Side-chain swaps in a minibinder against a putative esterase

The target is a putative esterase from Eubacteriales: MEDLSDFPVRITIPIAWSEMDAYGHINNVYYLRYFETARIQYLQEIGLMDMKVETDVGPILAQTTCKYLKPLQYPDQIIVGAKTTSMSKSSFVMEYLIVSEKIGVAASGEGVIVMYDYNASKKAEIPPIIRKRIAELEKKDF

The starting binder is a 77-residue minibinder: QYYEELEAVAEARSDEEALELARRFVRERLGLEVDDPEDLTFLKTMAVGAYRGELLAAEPFEHFVANPEALRNFLAS

All structures here, and all verdicts on whether binding rises, falls or holds, are computed rather than measured.

1. Q: Relative to the starting binder, would lysine in place of Phe64, with arginine in place of Leu55, be expected to raise or lower binding? A: Lower it, most likely by a lot. Originally, Leu55 rests against the target's Ile40, and Phe64 against its Ile60 and Tyr116. The mutant cannot be placed reliably on the target, so its contacts are unknown, but burying charges against these greasy surfaces is presumably costly. The starting design remains the current lead.

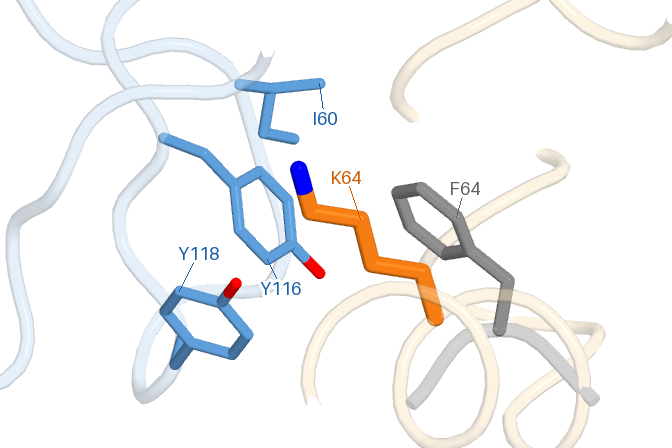
Lysine in place of Phe64, overlaid on the earlier pose, with the old side chain gray, the new one orange, and target Ile60, Tyr116 and Tyr118 blue. Only one of the repeated predictions is pictured each time, with dashes for its possible hydrogen bonds; only those that persist from model to model count as bonds in the text.

2. Q: What would you expect with tryptophan in place of Pro60 and glutamine in place of Ser77? A: Expect weaker binding, though with some doubt. Trp60 keeps proline's contact with target Ile60 and adds a hydrogen bond to the backbone of target Leu61, while Gln77 loses serine's hydrogen bonds to target Lys123. The binder also shifts: its Phe42 and Met46 gain contacts as its Thr41 and Thr45 leave target Gln63. A new hydrogen bond need not mean a better interface.

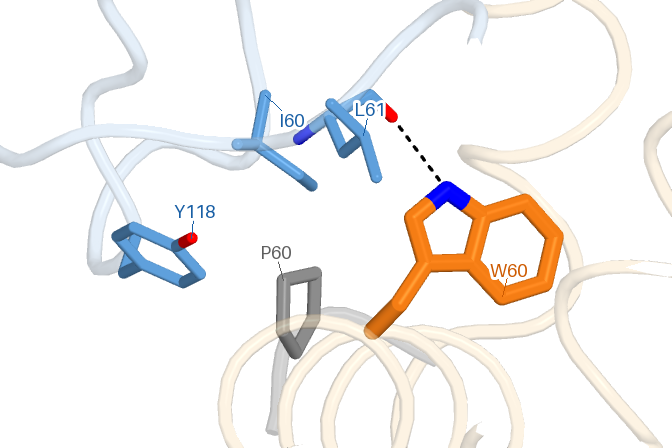
Tryptophan in place of Pro60, with target Ile60, Leu61 and Tyr118.

3. Q: Is arginine in place of Glu59, with tyrosine in place of Phe74, harmful or helpful to the complex? A: Very harmful, by prediction. Glu59 forms a salt bridge with target Lys52, and Phe74 nestles among target Ile60, Val114, Tyr116 and Lys123. No trustworthy arrangement emerges for the mutant. Arginine may repel the lysine, and tyrosine's hydroxyl may suit that largely nonpolar site poorly.

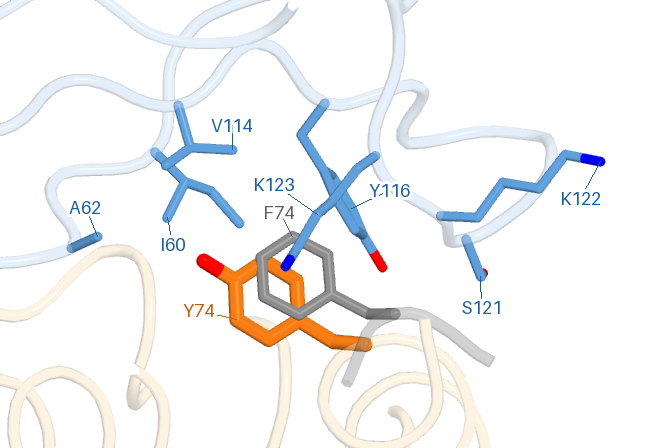
Tyrosine in place of Phe74, with target Ile60, Val114, Tyr116 and Lys123.

4. Q: Would arginine in place of Glu7 and proline in place of Leu55 strengthen the binder's grip? A: Yes, predicted binding strengthens. Position 7, in the first helix, makes no lasting target contact in either form. In the loop, Pro55 lies against target Glu36, giving up leucine's backbone hydrogen bond to that residue and its contact with target Ile40. These contacts do not explain the gain, though proline might stiffen the loop in a useful shape. Both swaps carry forward into the current lead.

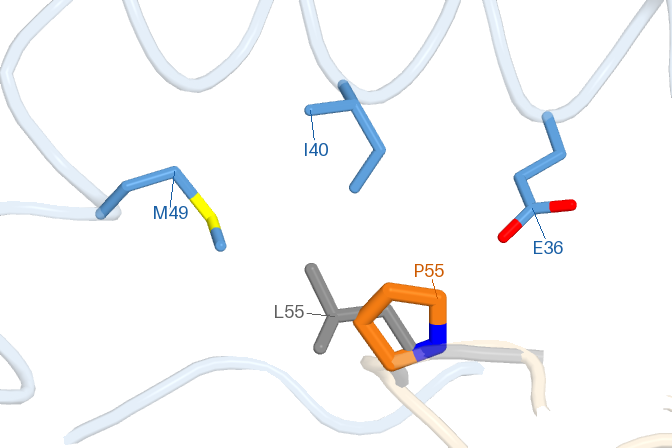
Proline in place of Leu55, with target Glu36, Ile40 and Met49.

5. Q: Relative to the current lead, should leucine in place of Ala70 and proline in place of Asn73 raise or lower binding? A: Lower it sharply, the prediction says. Both original residues only graze target Ser121. Leu70 meets it more fully and the backbone of Pro73 hydrogen-bonds to target Lys123, but binder Arg52 loses target Val29. This proline falls within the fifth helix, where its missing amide hydrogen could disturb the fold.

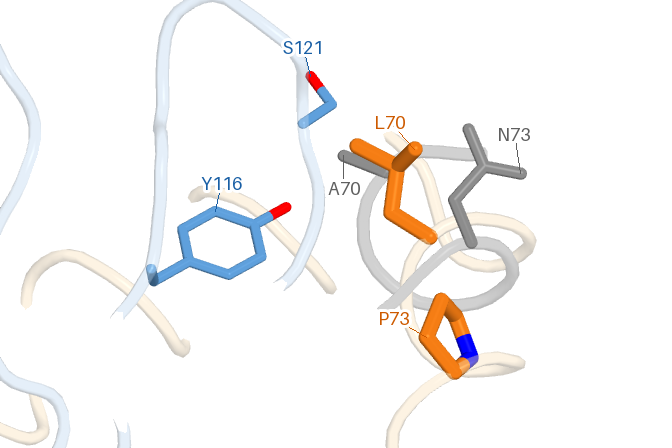
Leucine in place of Ala70 and proline in place of Asn73, with target Tyr116 and Ser121.

6. Q: What should happen with alanine in place of Leu56 and isoleucine in place of Phe64? A: Expect much weaker binding. From its loop, Leu56 reaches target Leu43, Pro59 and Leu61, and pairs backbone to backbone with Leu61. Alanine keeps none of this and merely brushes target Ile60. Ile64 retains target Tyr116 but loses Ile60. Both swaps remove hydrophobic bulk, which plausibly leaves the interface underfilled.

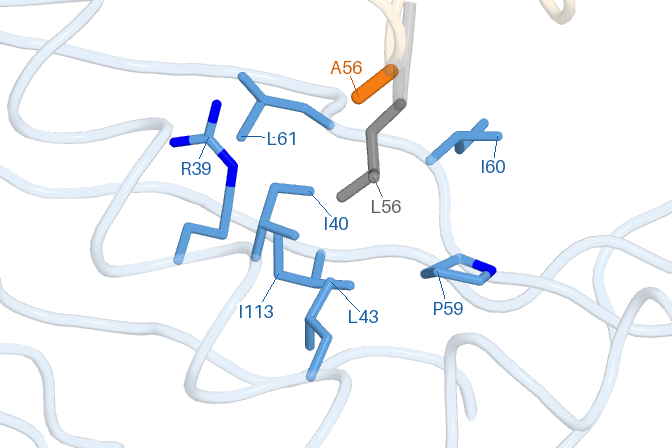
Alanine in place of Leu56, with target Leu43, Pro59, Ile60 and Leu61.

7. Q: Does lysine in place of Phe42, with alanine in place of Glu54, help or harm the complex? A: It is predicted to harm it badly. Phe42, in the third helix, covers target Ile60 and Ala62, whereas lysine hardly reaches the surface. Ala54 loses glutamate's salt bridge with target Arg39. Binder Arg52 gains a bridge to target Glu36, but leaves target Val29 and nears the like-charged Arg33. Either the lost ring or the lost bridge could be responsible.

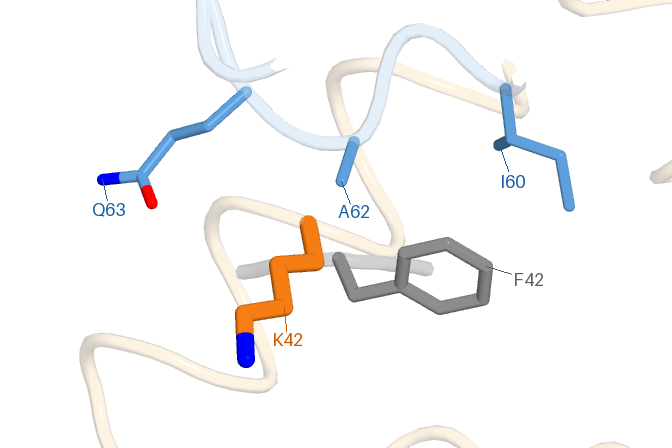
Lysine in place of Phe42, with target Ile60, Ala62 and Gln63.

8. Q: Would lysine in place of Glu54 and tyrosine in place of Ala70 tighten the grip? A: No, the modelled grip is far weaker. Glu54 sits near the target's negative Glu36, so reversing its charge looks attractive, but it also pairs with the target's positive Arg39. Lys54 holds neither. Tyr70 reaches target Ile60 and the binder shifts, perhaps to accommodate the larger ring.

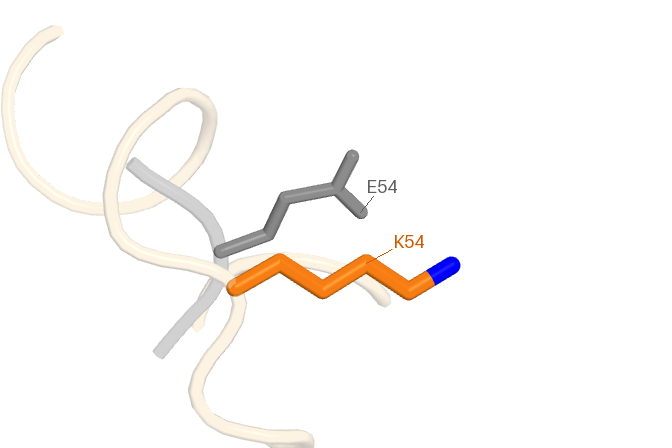
Lysine in place of Glu54, with the old binder overlaid on the new pose and no target residue near enough to draw.

9. Q: Would alanine in place of Thr45 and histidine in place of Phe74 be expected to raise or lower binding? A: Lower it, most likely by a wide margin. Thr45 lies along the target strand at Leu61, Ala62 and Gln63, which alanine only skims. His74 keeps target Lys123 but loses Ile60, Val114 and Tyr116. A smaller, more polar ring seems a poor substitute here, although the lost threonine contacts may matter too.

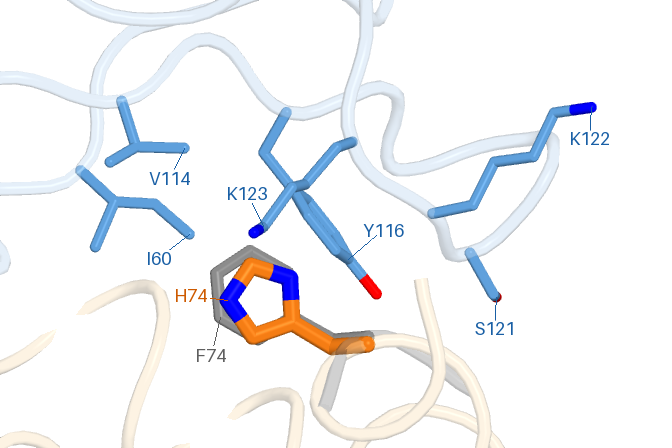
Histidine in place of Phe74, with target Ile60, Val114, Tyr116 and Lys123.

10. Q: What would you expect from tyrosine in place of Glu54 and glutamine in place of Phe74? A: Expect weaker binding. Tyr54 trades the salt bridge with target Arg39 for a place against target Leu32, Arg33 and Glu36, hydrogen-bonding to the backbone of Arg33. Of phenylalanine's target partners, Gln74 keeps only Tyr116. That loss may outweigh whatever the tyrosine offers, but the paired swaps cannot be separated.

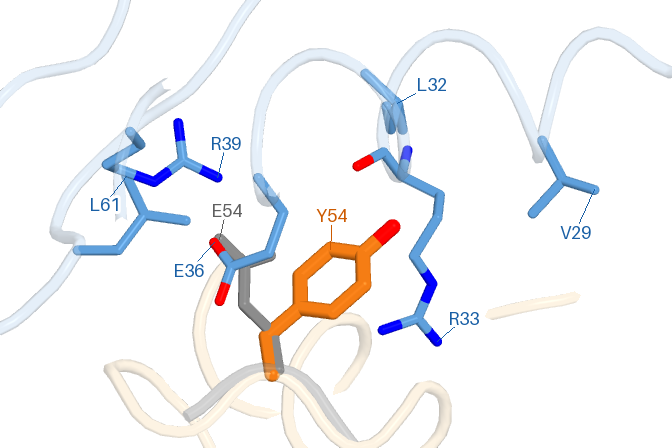
Tyrosine in place of Glu54, with target Leu32, Arg33, Glu36 and Arg39.

11. Q: Is valine in place of Thr41, with serine in place of Phe74, harmful or helpful? A: Severely harmful, as computed. Valine resembles threonine in shape and preserves its contact with target Gln63. Ser74 loses target Ile60 and Val114 and scarcely meets Tyr116 and Lys123. The contacts therefore point to the missing phenyl ring as the likelier cause.

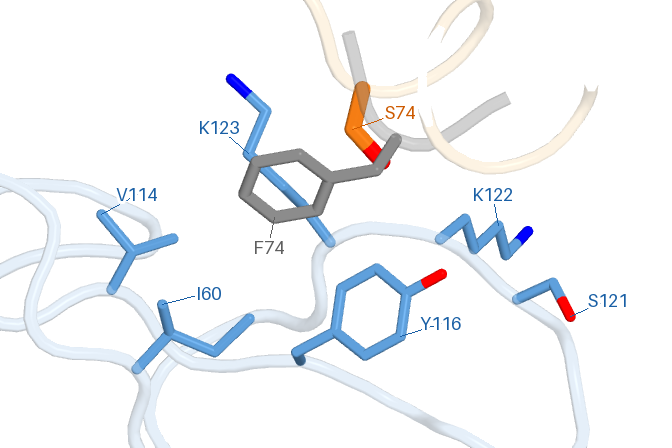
Serine in place of Phe74, with target Ile60, Val114, Tyr116 and Lys123.

12. Q: Would tryptophan in place of Pro60 and serine in place of Ala70 strengthen the binder's hold? A: No, predicted binding falls steeply. Trp60 spreads over target Ile60, Tyr116 and Tyr118, with a backbone hydrogen bond to Tyr118, while Ser70 stays marginal. However, binder Phe64, a turn along the fourth helix, loses both Ile60 and Tyr116. The tryptophan appears to gain its contacts at a neighbour's expense, and the earlier mutant carrying it also disturbs existing contacts.

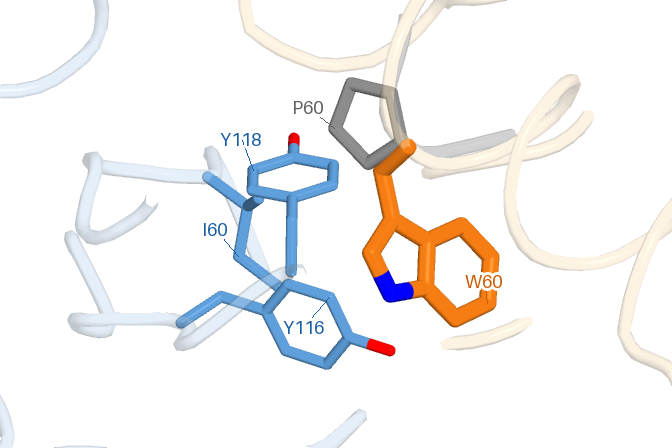
Tryptophan in place of Pro60, with target Ile60, Tyr116 and Tyr118.

13. Q: Against the current lead, would methionine in place of Pro55 and tyrosine in place of Leu56 raise or lower binding? A: Lower it greatly, by prediction. Met55 touches target Ile40 and Met49 and restores the backbone hydrogen bond to target Glu36. Tyr56 keeps the backbone pairing with target Leu61, but its packing moves from that residue to Met49. The contacts hardly explain so large a drop; proline's rigidity or leucine's fit may be missed.

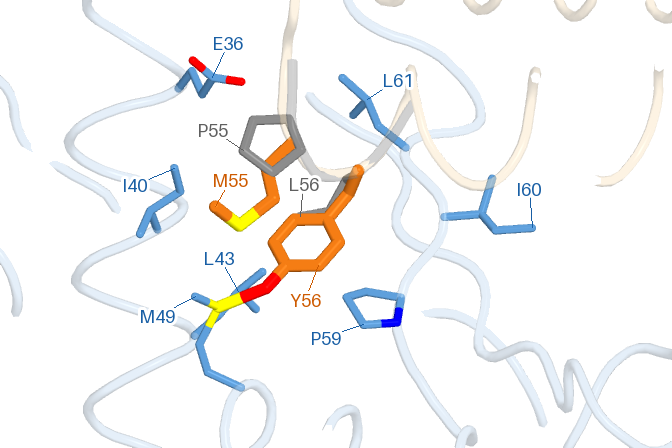
Methionine in place of Pro55 and tyrosine in place of Leu56, with target Glu36, Ile40, Met49 and Leu61.

14. Q: What should follow from alanine in place of Arg52 and lysine in place of Ala70? A: Expect binding to weaken. Binder Arg52 leans on target Val29 and makes a backbone hydrogen bond with target Arg33; alanine keeps just a faint touch of Arg33. Lys70 settles against target Ser121, and binder Phe74 gains a backbone hydrogen bond there. These additions apparently fail to repay the loss, or the lysine carries its own cost.

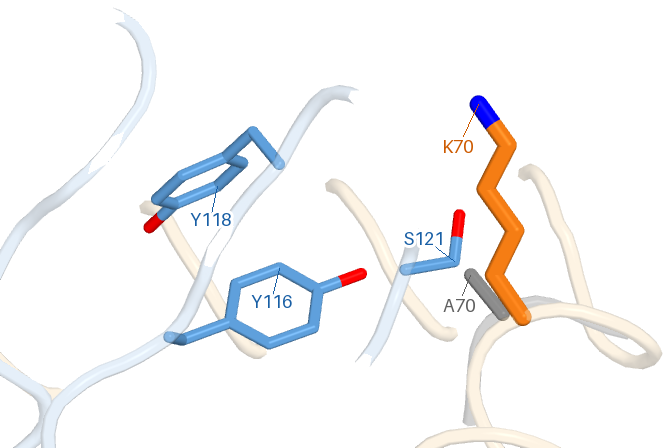
Lysine in place of Ala70, with target Tyr116, Tyr118 and Ser121.

15. Q: Does glutamine in place of His63, with glutamate in place of Ser77, harm or help the complex? A: It harms the modelled complex. His63 hydrogen-bonds to target Tyr116 and lies against both Tyr116 and Tyr118, whereas glutamine offers only a hydrogen bond to the backbone of Tyr118. Glu77 makes fuller contact with target Lys123, without a salt bridge, and binder Leu56 loses target Leu43. Histidine's flat ring may suit the tyrosines better than a flexible amide does.

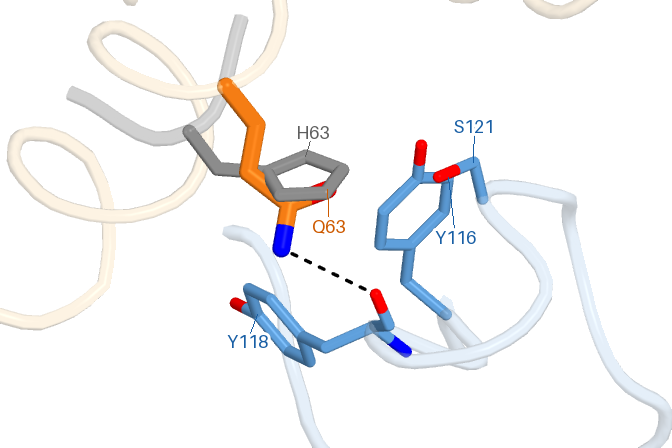
Glutamine in place of His63, with target Tyr116, Tyr118 and Ser121.

16. Q: Would serine in place of Asn73 and alanine in place of Ser77 firm up the grip? A: No, the grip is predicted to loosen. Ser73 gives up a glancing contact with target Ser121, while Ala77 sits more snugly against target Lys123 than serine does. Such small changes leave the result unexplained.

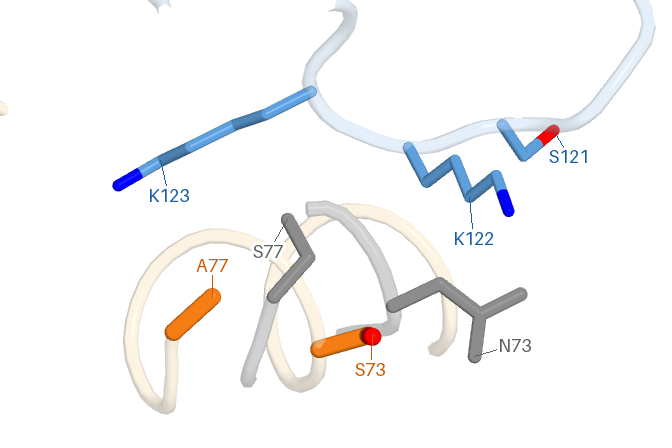
Serine in place of Asn73 and alanine in place of Ser77, with target Ser121, Lys122 and Lys123.

17. Q: Would arginine in place of Leu6 and leucine in place of Ala47 be expected to raise or lower binding? A: Raise it, most likely. Neither position, in the first and third helices respectively, has a persistent target contact before or after, so direct contacts give no explanation. An effect on how the binder's own helices fit together is conceivable, but neither swap can take sole credit. Both join the current lead.

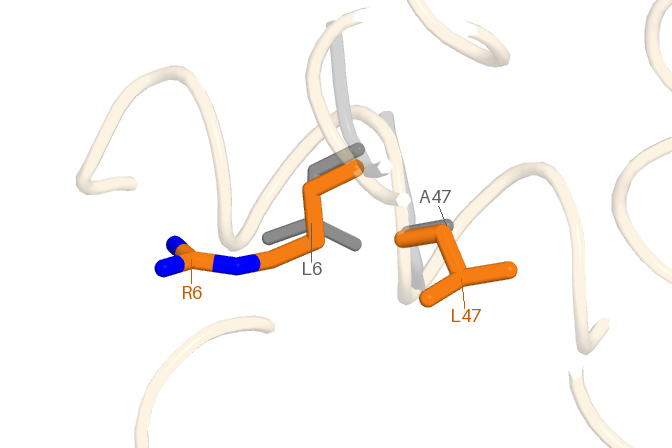
Arginine in place of Leu6 and leucine in place of Ala47, with no target residue near enough to draw.

18. Q: What would you expect with isoleucine in place of Ala70 and tyrosine in place of Phe74? A: Expect far weaker binding. Ile70 presses more closely on target Ser121, but Tyr74 loses target Ile60 and Val114 while keeping Tyr116 and Lys123. Binder Ser77 also stops resting against Lys123. The added hydroxyl may keep the ring off the nonpolar patch, in line with the other polar replacements at position 74.

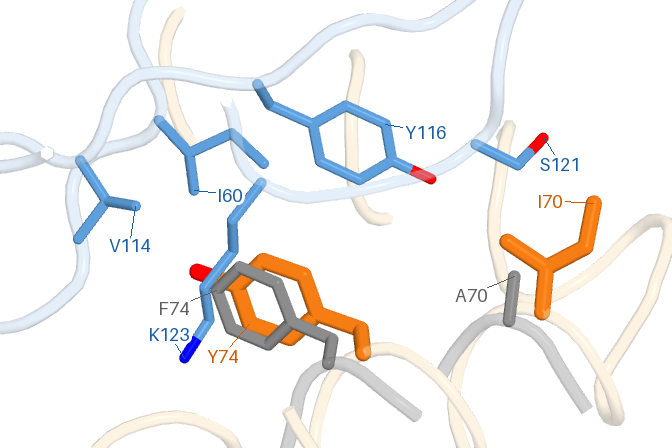
Isoleucine in place of Ala70 and tyrosine in place of Phe74, with target Ile60, Val114, Tyr116, Ser121 and Lys123.

The best design carries Arg6, Arg7, Leu47 and Pro55. Its interface is modelled with confidence, and it is predicted to bind far better than the starting binder.

Its sequence is: QYYEERRAVAEARSDEEALELARRFVRERLGLEVDDPEDLTFLKTMLVGAYRGEPLAAEPFEHFVANPEALRNFLAS

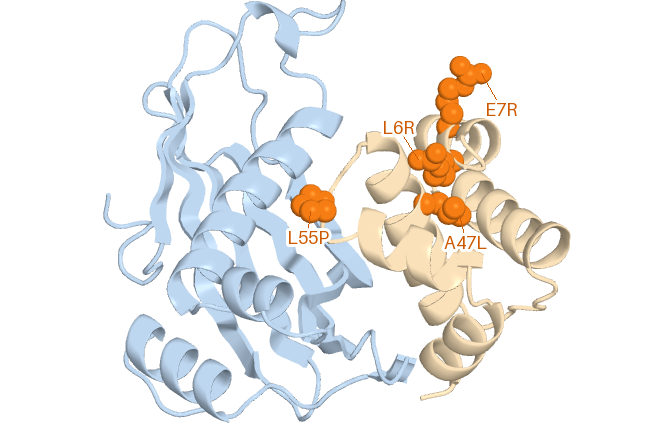
The whole final complex, with the target pale blue, the binder pale orange and the side chains that differ from the start as orange spheres.

What does this target want from a binder? The predictions favor hydrophobic cover around its Ile60, Leu61, Val114 and Tyr116, supplied by binder Phe42, Leu56, Phe64 and Phe74, with Leu56 also pairing with the target's backbone. Around that centre they favor keeping Thr45 along the target strand, His63 against the target's tyrosines, Arg52 by target Val29 and Arg33, and glutamates at binder positions 54 and 59. Proline suits positions 55 and 60, and no mutant improves on alanine at 70.

The predictions disfavor charged, polar or smaller replacements for the hydrophobic anchors, tryptophan at 60 and proline within the fifth helix. Because the swaps come in pairs, each preference is an inference, with Phe74 the most repeatedly supported. The favored designs leave the anchors intact and change the adjoining loop or positions away from the target.